# Minibinder design against a Poribacteria clan AA aspartic protease

An aspartate stood out on the strands of the binding site, with a pair of arginines to one side and a hydrophobic patch to the other. The site belonged to the target, a clan AA aspartic protease from a Poribacteria bacterium, and its partner was an 82-residue minibinder. All structures and binding outcomes described here were computed, and none was measured.

Target sequence: MIIGKIRADQEAVIELEVVGLNHNEKVEVVIDTGFTGFLMLPSDLIKRLGLQLIGNRRAILGDGSPVSFDLYLAKVVWHGRTRDVPALGAKHDGALIGMSMLSGSRAVLEIVPNGTVTIAPLA

Starting binder sequence: QNEPKLDFSLYSDNELIDLLELYFDQVRYSKKKYGKKAGKKVFERKFQPVFEYFLKNSKDEEKKKEAKKIEKEAIEFLKKKN

Structure prediction before any mutation:
């Protein structure tokens, strides 16, 4: 079971271990149910971990503006096992986890100050 | 490539399909950046083991059709001249 919390700014966060070439890092990621992909990671983290570039993705923002993200191969620990997933490179601080990563899980958010976030695999 | 061997028996059918699509992305990038031989190497070392496991062990015929479609696209992509 993955355990996280509701932060004071009302973001639901968990800690995600990301496997790099020479070392691993644990990073705080925000659960974003409006993001349909797997993972978005800060560029500095991607560089420190040496994640492999595997392409790019284009998206259209809500205002119609086109945006392009670099796409990386990321290795993460998810539900106690190592998993390869696509990750988009963000230009801002912070990391997101999307609906594709959450697929097959039950997420429970107790949306109160310092509330609990739990993510468990569905049977 | 720094890859501990994955235990595919721990993965659902949907997770294995996601892995096939991810490794096809890696095949496409490797071929475009480093040539057909590099793309073929990724296909044989990353994509094929997942594909062969999935076809042998999955009981979901619709997912098997999806996996075969992905494999066909990857093989055709690798045959294409730049």
């Amino acid at each position: 079971m993955i355990i996280g919390k509701i932060r004071a700014d009302q973001e639901a966060v968990i800690e995600l271990e990301v496997v790099g070439l020479n070392h691993n890092e644990k990073v705080e990621v925000v659960i974003d149910t409006g993001f349909t992909g797997f993972l978005m990671l800060p560029s500095d983290l991607i560089k420190r971990l040496g994640l492999q570039l595997i392409g790019n993705r284009r998206a259209i923002l809500g205002d119609g503006s086109p945006v392009s993200f670099d796409l990386y191969l990321a290795k993460v620990v998810w539900h106690g096992r190592t998993r390869d997933v696509p990750a988009l490179g963000a230009k801002h601080d912070g990391a997101l986890i999307g609906m594709s990563m959450l697929s097959g899980s039950r997420a429970v958010l107790e949306i109160v100050p310092n509330g609990t976030v739990t993510i468990a695999p569905l049977a | 490539q720094n890859e501990p061997k994955l235990d595919f028996s721990l993965y659902s059918d949907n997770e294995l399909i996601d892995l096939l699509e991810l490794y096809f992305d890696q095949v496409r990038y490797s071929k475009k950046k480093y040539g057909k031989k590099a793309g073929k190497k990724v296909f044989e070392r990353k994509f094929q083991p997942v594909f062969e496991y999935f076809l042998k062990n999955s009981k979901d015929e619709e997912k098997k059709k999806e996996a075969k479609k992905i494999e066909k696209e990857a093989i055709e992509f690798l045959k294409k001249k730049n």

In the starting model, the binder's N-terminal loop ran past target Lys75, Arg81 and Thr82. Its first helix stretched from target Arg81 and Arg83, across Asp84, to the patch formed by Leu53, Ile54 and Leu73. Every substitution was made in the binder, and each mutant was compared with its parent, the best design up to that point.

## The first helix and its neighbours

The mutant p.Glu15Tyr + p.Asp25Met was predicted to weaken binding. Both substitutions took an acid off the first helix: Glu15 had formed salt bridges with target Arg81 and Arg83, and Asp25 with target Arg57. The new tyrosine lay against target Arg83 and hydrogen-bonded to the backbone of target Asp84, while the methionine met target Leu71. Binder Leu22 also reached target Leu73, but binder Glu3 and Pro4 let go of target Lys75. Neutral contacts were probably a poor exchange for charge pairing, although the cost could not be divided between the two positions.

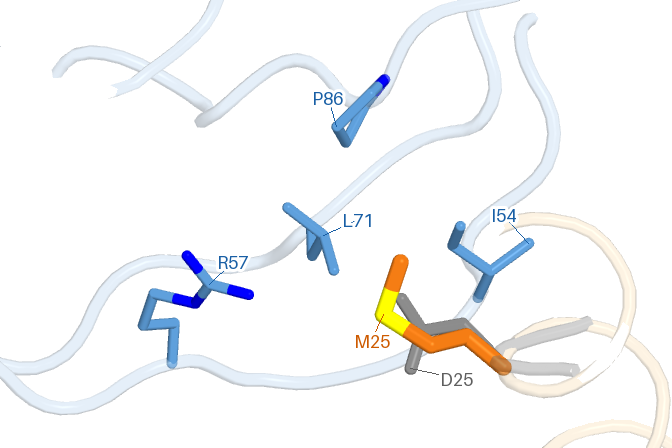
Binder p.Asp25Met near target Ile54, Arg57, Leu71 and Pro86, with the old side chain in gray, the new one in orange and target residues in blue. These views use one predicted model apiece and draw its polar contacts as dashes; the description keeps to bonds found in a majority of the models.

On its own, p.Tyr29Met was predicted to diminish binding sharply. Farther along the first helix, Tyr29 had rested on target Leu53 and Ile54. The mutant could not be placed reliably on the target, so its contacts were unknown. Methionine is hydrophobic too, which suggested that this patch preferred the broad, rigid face of a ring to a flexible chain.

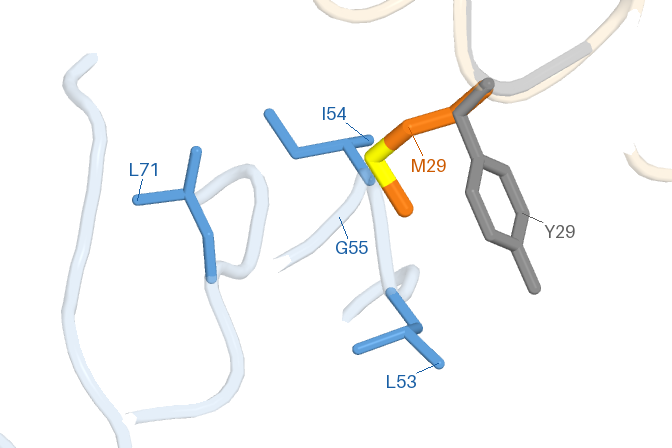
Binder p.Tyr29Met, overlaid on the parent's pose, beside target Leu53, Ile54, Gly55 and Leu71.

With p.Glu15Phe, binding was predicted to weaken greatly. No dependable model of the complex emerged. Phenylalanine could not reproduce the glutamate's salt bridges with target Arg81 and Arg83, and the result agreed with the earlier tyrosine mutant in pointing to a need for negative charge there.

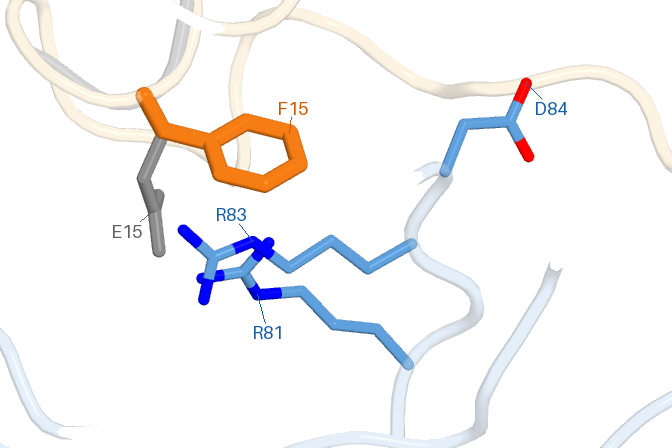
Binder p.Glu15Phe, superposed on the parent's pose, with target Arg81, Arg83 and Asp84.

The pair p.Tyr11Leu + p.Leu19Tyr was predicted to diminish binding severely. In the binder's loop, Tyr11 had hydrogen-bonded to the backbone of target Thr82, while Leu19 in the first helix had only grazed target Asp84. The mutant's position on the target was uncertain. A bulky tyrosine may have crowded the helix against the strand, but neither substitution was tested alone.

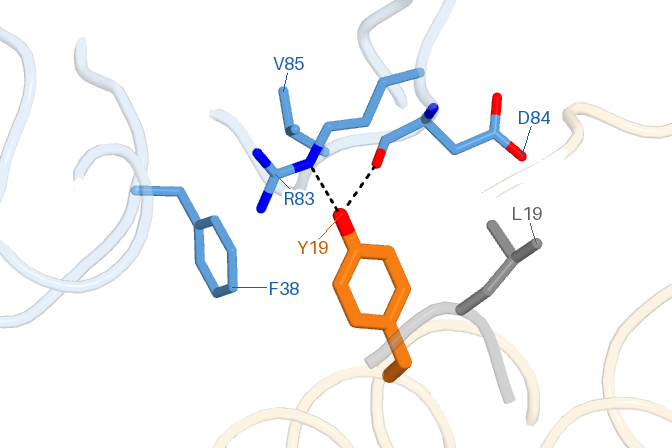
Binder p.Leu19Tyr with target Phe38, Arg83, Asp84 and Val85.

In the second helix, p.Lys46Leu was predicted to weaken binding by a wide margin. The lysine had made no lasting contact with the target, and the mutant yielded no trustworthy bound arrangement. The contacts did not explain this result.

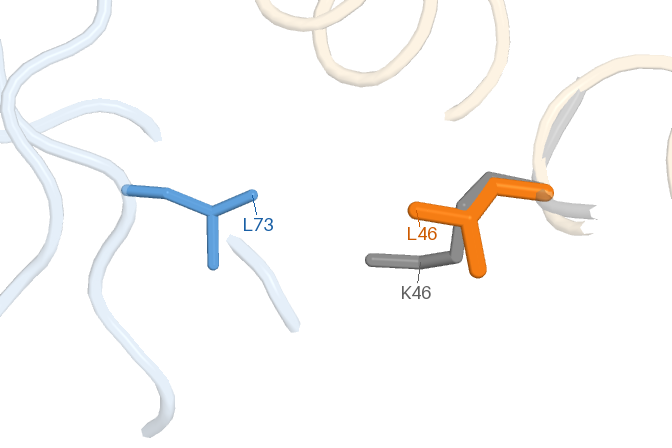
Binder p.Lys46Leu, laid over the parent's pose, with target Leu73.

Back on the first helix, p.Tyr29Gly was predicted to diminish binding greatly. Glycine left no side chain to cover target Leu53 and Ile54, and the complex again could not be modelled with confidence. Glycine also tends to destabilize helices, but helix-friendly methionine had fared badly as well, making loss of the ring the simpler shared explanation. The starting design remained the parent.

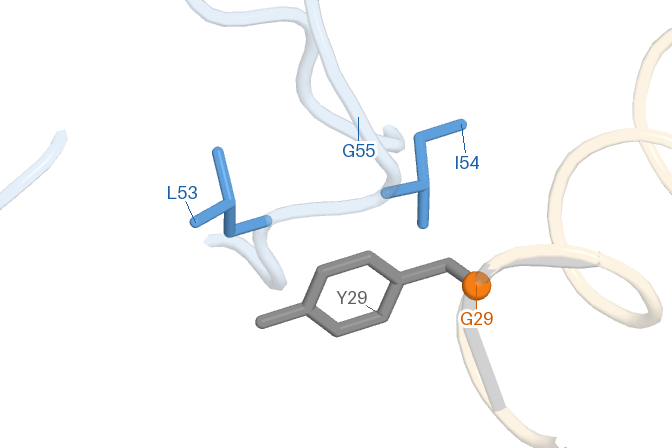
Binder p.Tyr29Gly, overlaid on the parent's pose, next to target Leu53, Ile54 and Gly55.

## The patch around target Ile54

Together, p.Gln1Asn + p.Gln26Tyr were predicted to strengthen binding greatly. The binder's first residue had no steady hold on the target in either form. In the first helix, Gln26 had hydrogen-bonded to target Gln52 and lain against target Ile54 and Leu73. Tyrosine gave up that hydrogen bond and packed against Gln52, Ile54 and Leu73 alike. An aromatic ring plausibly covered this largely nonpolar surface better than an amide, making position 26 the likelier source of the gain, though it was not isolated. This mutant became the parent, with both substitutions carried forward.

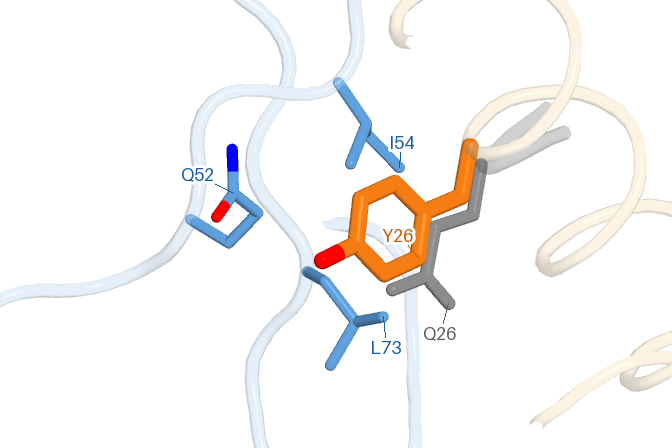
Binder p.Gln26Tyr among target Gln52, Ile54 and Leu73.

Predicted binding was essentially unchanged by p.Leu10Lys + p.Tyr29Phe. Phenylalanine kept the tyrosine's contacts with target Leu53 and Ile54, suggesting that the ring mattered more than the hydroxyl. In the binder's loop, Leu10 had leaned on target Arg81 and hydrogen-bonded to it through its own backbone. Lysine retained the packing, lost that bond and brought a positive charge near the arginine. The substitutions could have been individually harmless or could have offset each other, and neither was kept.

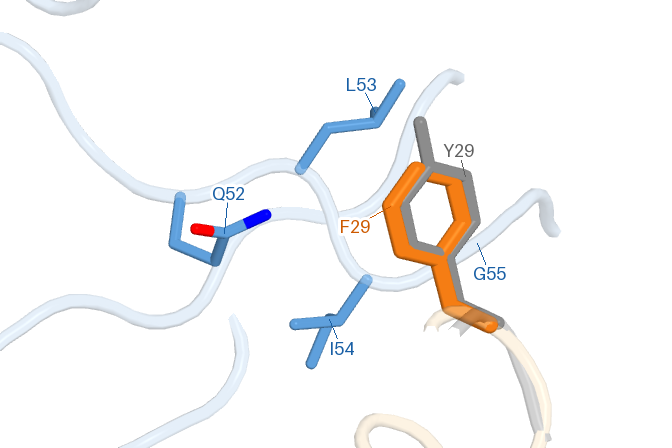
Binder p.Tyr29Phe with target Gln52, Leu53, Ile54 and Gly55.

## The binder loop along target Arg81 to Asp84

The combination p.Leu10Trp + p.Tyr11Glu was predicted to weaken binding. Tryptophan still touched target Arg81, but without the leucine's backbone hydrogen bond. In this parent, binder Tyr11 had both bonded to the backbone of target Thr82 and rested on target Arg83, whereas glutamate merely brushed Arg81 despite its complementary charge. Binder Leu6 also lost contact with target Thr82 and Asp84, so the pair may have disturbed the seating of the whole loop.

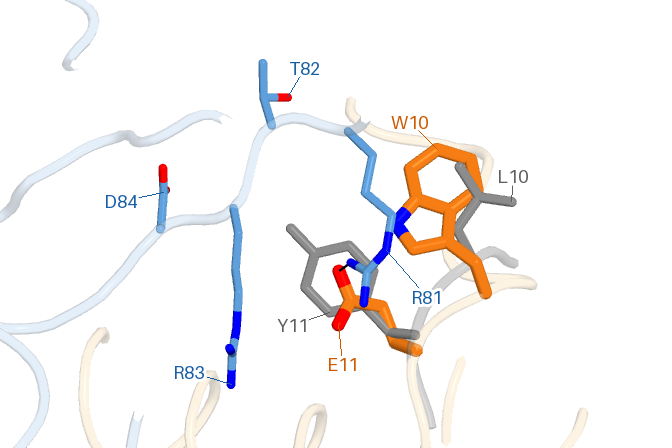
Binder p.Leu10Trp + p.Tyr11Glu alongside target Arg81, Thr82, Arg83 and Asp84.

Shortening a loop side chain with p.Leu6Val was predicted to diminish binding. Leucine had lain across target Thr82, Arg83 and Asp84, but valine made no persistent contact. Binder Pro4 also came away from target Val19, and a new contact between binder Leu19 and target Asp84 evidently did not compensate. Valine probably lacked the reach to hold this part of the loop against the strand.

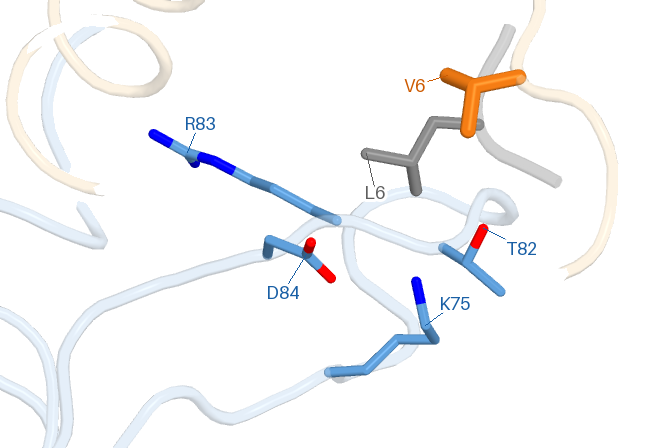
Binder p.Leu6Val near target Lys75, Thr82, Arg83 and Asp84.

Trimming another loop side chain with p.Tyr11Ala was predicted to boost binding. The tyrosine's hydrogen bond to target Thr82 and its packing on target Arg83 both disappeared, leaving alanine in glancing contact with target Arg81. Meanwhile binder Leu19 settled against target Asp84. Removing the ring may have let the helix sit more snugly, but the same Leu19 contact had appeared with p.Leu6Val, so it was at most a partial explanation. The alanine was carried forward into the new parent.

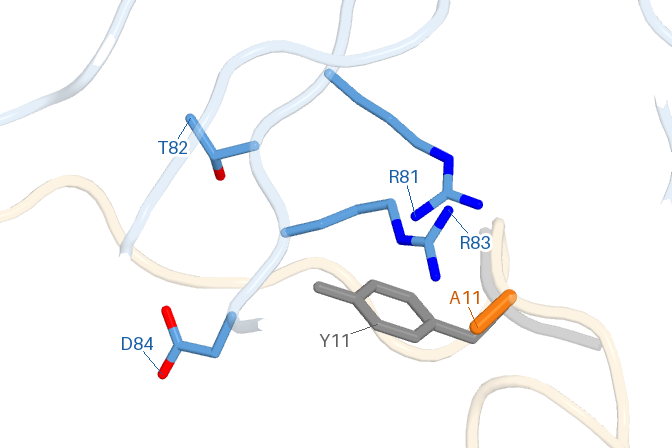
Binder p.Tyr11Ala beside target Arg81, Thr82, Arg83 and Asp84.

## The centre of the interface and its flanks

For p.Glu3Phe + p.Tyr26Gln, binding was predicted to weaken sharply. Binder Glu3 had scarcely reached target Lys75, and phenylalanine found no stable partner. The restored glutamine recovered its hydrogen bond to target Gln52 and still touched Ile54 and Leu73. Binder Lys46 gained a salt bridge with target Asp84, but binder Pro4, Leu6 and Tyr23 lost their packing on target Val19, Arg83 and Leu73, respectively. Although the loop substitution could have contributed, this reversal supported the inference that a ring at position 26 was worth more than the hydrogen bond.

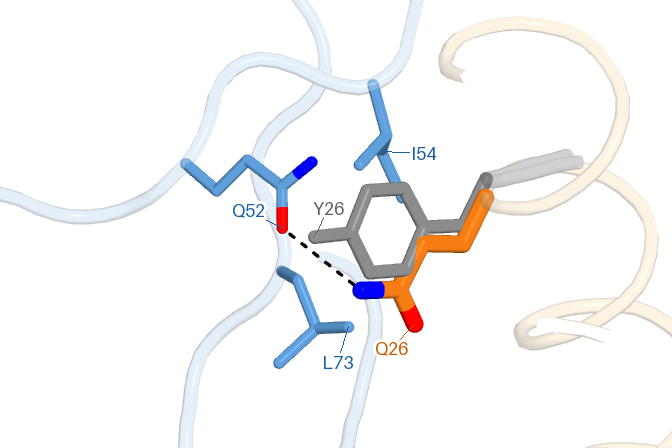
Binder p.Tyr26Gln with target Gln52, Ile54 and Leu73.

The substitution p.Gln48Lys was predicted to leave binding about where it was. Neither side chain engaged the target from this position on the second helix, so the added charge apparently had little to act on. The parent was retained.

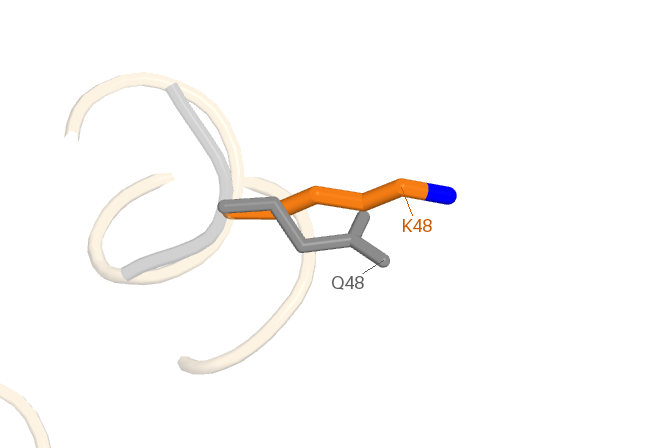
Binder p.Gln48Lys, with no target residue close enough to be drawn.

On the first helix, p.Tyr23Phe + p.Asp25Asn was predicted to diminish binding greatly. Binder Tyr23 had packed against target Leu73 while hydrogen-bonding to target Asp84, and phenylalanine kept only the packing. Asparagine exchanged the salt bridge with target Arg57 for a hydrogen bond to the backbone of target Ile54. Binder Leu22 picked up target Leu73, but binder Leu6 left target Thr82, Arg83 and Asp84. Both substitutions nearly preserved shape, which implicated the missing hydroxyl, the missing charge or both.

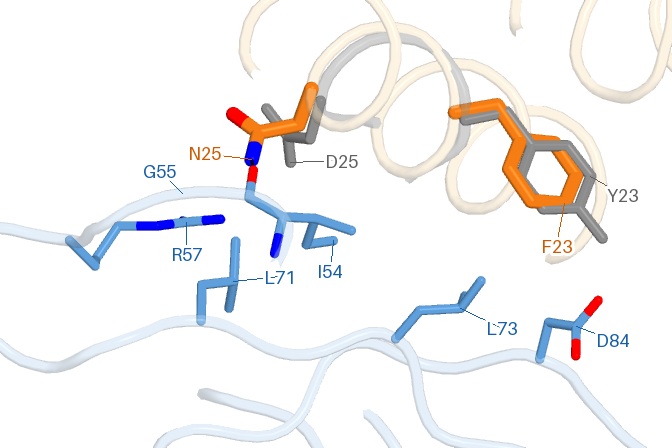
Binder p.Tyr23Phe + p.Asp25Asn with target Ile54, Arg57, Leu73 and Asp84 among the surrounding residues.

Taken singly, p.Leu10Trp was predicted to weaken binding severely. Tryptophan preserved the leucine's backbone hydrogen bond and packing with target Arg81, and it reached target Arg83 as well. Earlier in the binder's loop, however, Pro4 lost target Val19, and Leu6 lost target Thr82 and Arg83. Both mutants with tryptophan here had loosened binder Leu6, suggesting that the large ring was accommodated at the expense of the rest of the loop.

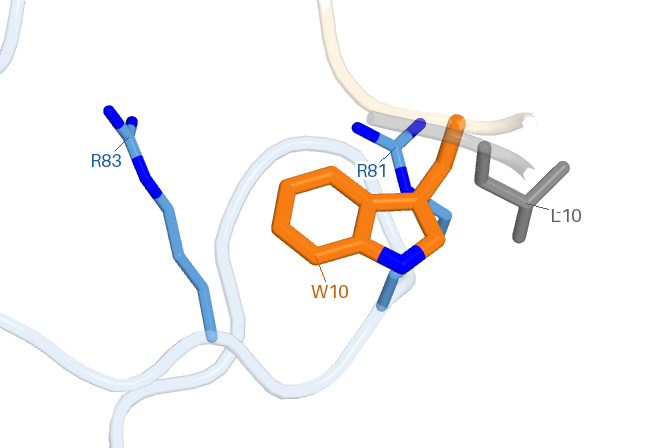
Binder p.Leu10Trp next to target Arg81 and Arg83.

The mutant p.Tyr23Phe + p.Asp25Ala was predicted to diminish binding drastically. It lacked the hydroxyl that had bonded to target Asp84 and the carboxylate that had paired with target Arg57, and no reliable bound structure was obtained. This fitted the result with asparagine at position 25, but both mutants shared p.Tyr23Phe, so the separate contributions stayed unresolved.

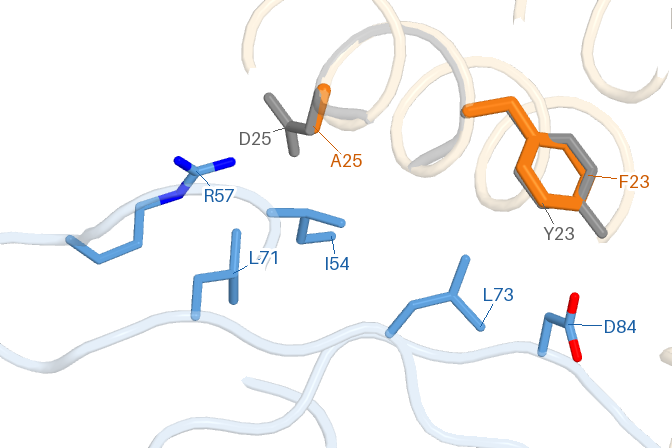
Binder p.Tyr23Phe + p.Asp25Ala, superposed on the parent's pose, with target Ile54, Arg57, Leu71, Leu73 and Asp84.

## The whole interface

The best design overall was p.Gln1Asn + p.Tyr11Ala + p.Gln26Tyr. It was predicted to bind far more strongly than the starting design, and its interface was modelled with confidence.

Final binder sequence: NNEPKLDFSLASDNELIDLLELYFDYVRYSKKKYGKKAGKKVFERKFQPVFEYFLKNSKDEEKKKEAKKIEKEAIEFLKKKN

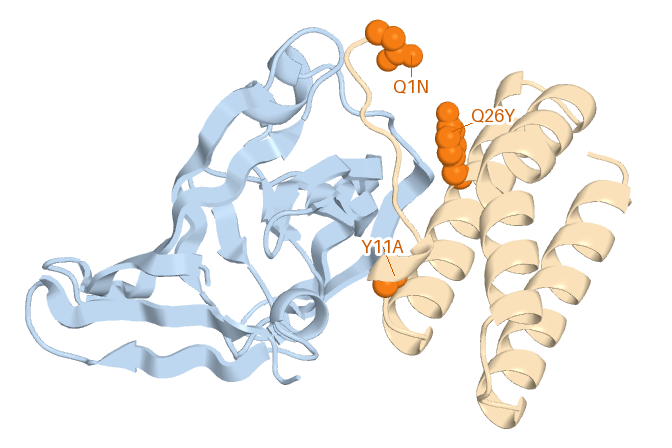
The whole final complex, with the target in pale blue, the binder in pale orange and the side chains that differ from the start as orange spheres.

The predictions favored a binder helix that offered aromatic rings to the patch around target Ile54: tyrosine at position 26, and tyrosine or apparently phenylalanine at 29. They also favored keeping acids opposite the target's arginines, with binder Glu15 facing Arg81 and Arg83 and binder Asp25 facing Arg57. Between them, binder Leu19, Leu22 and Tyr23 gathered around target Asp84, the tyrosine supplying a hydrogen bond. The evidence for positions 23, 25 and 26 came only from paired substitutions.

In the binder's loop, the predictions favored leucine at position 6 for its reach, a side chain of moderate size at 10 and a small alanine at 11, while Asn2 and Pro4 rested near target Gly20 and Val19. They argued against shortening Leu6, placing tryptophan at 10, giving up the rings at 26 or 29, or stripping the helix of its acids and the Tyr23 hydroxyl. They also disfavored leucine in place of binder Lys46, even though that lysine made no steady contact with the target in the starting or final design.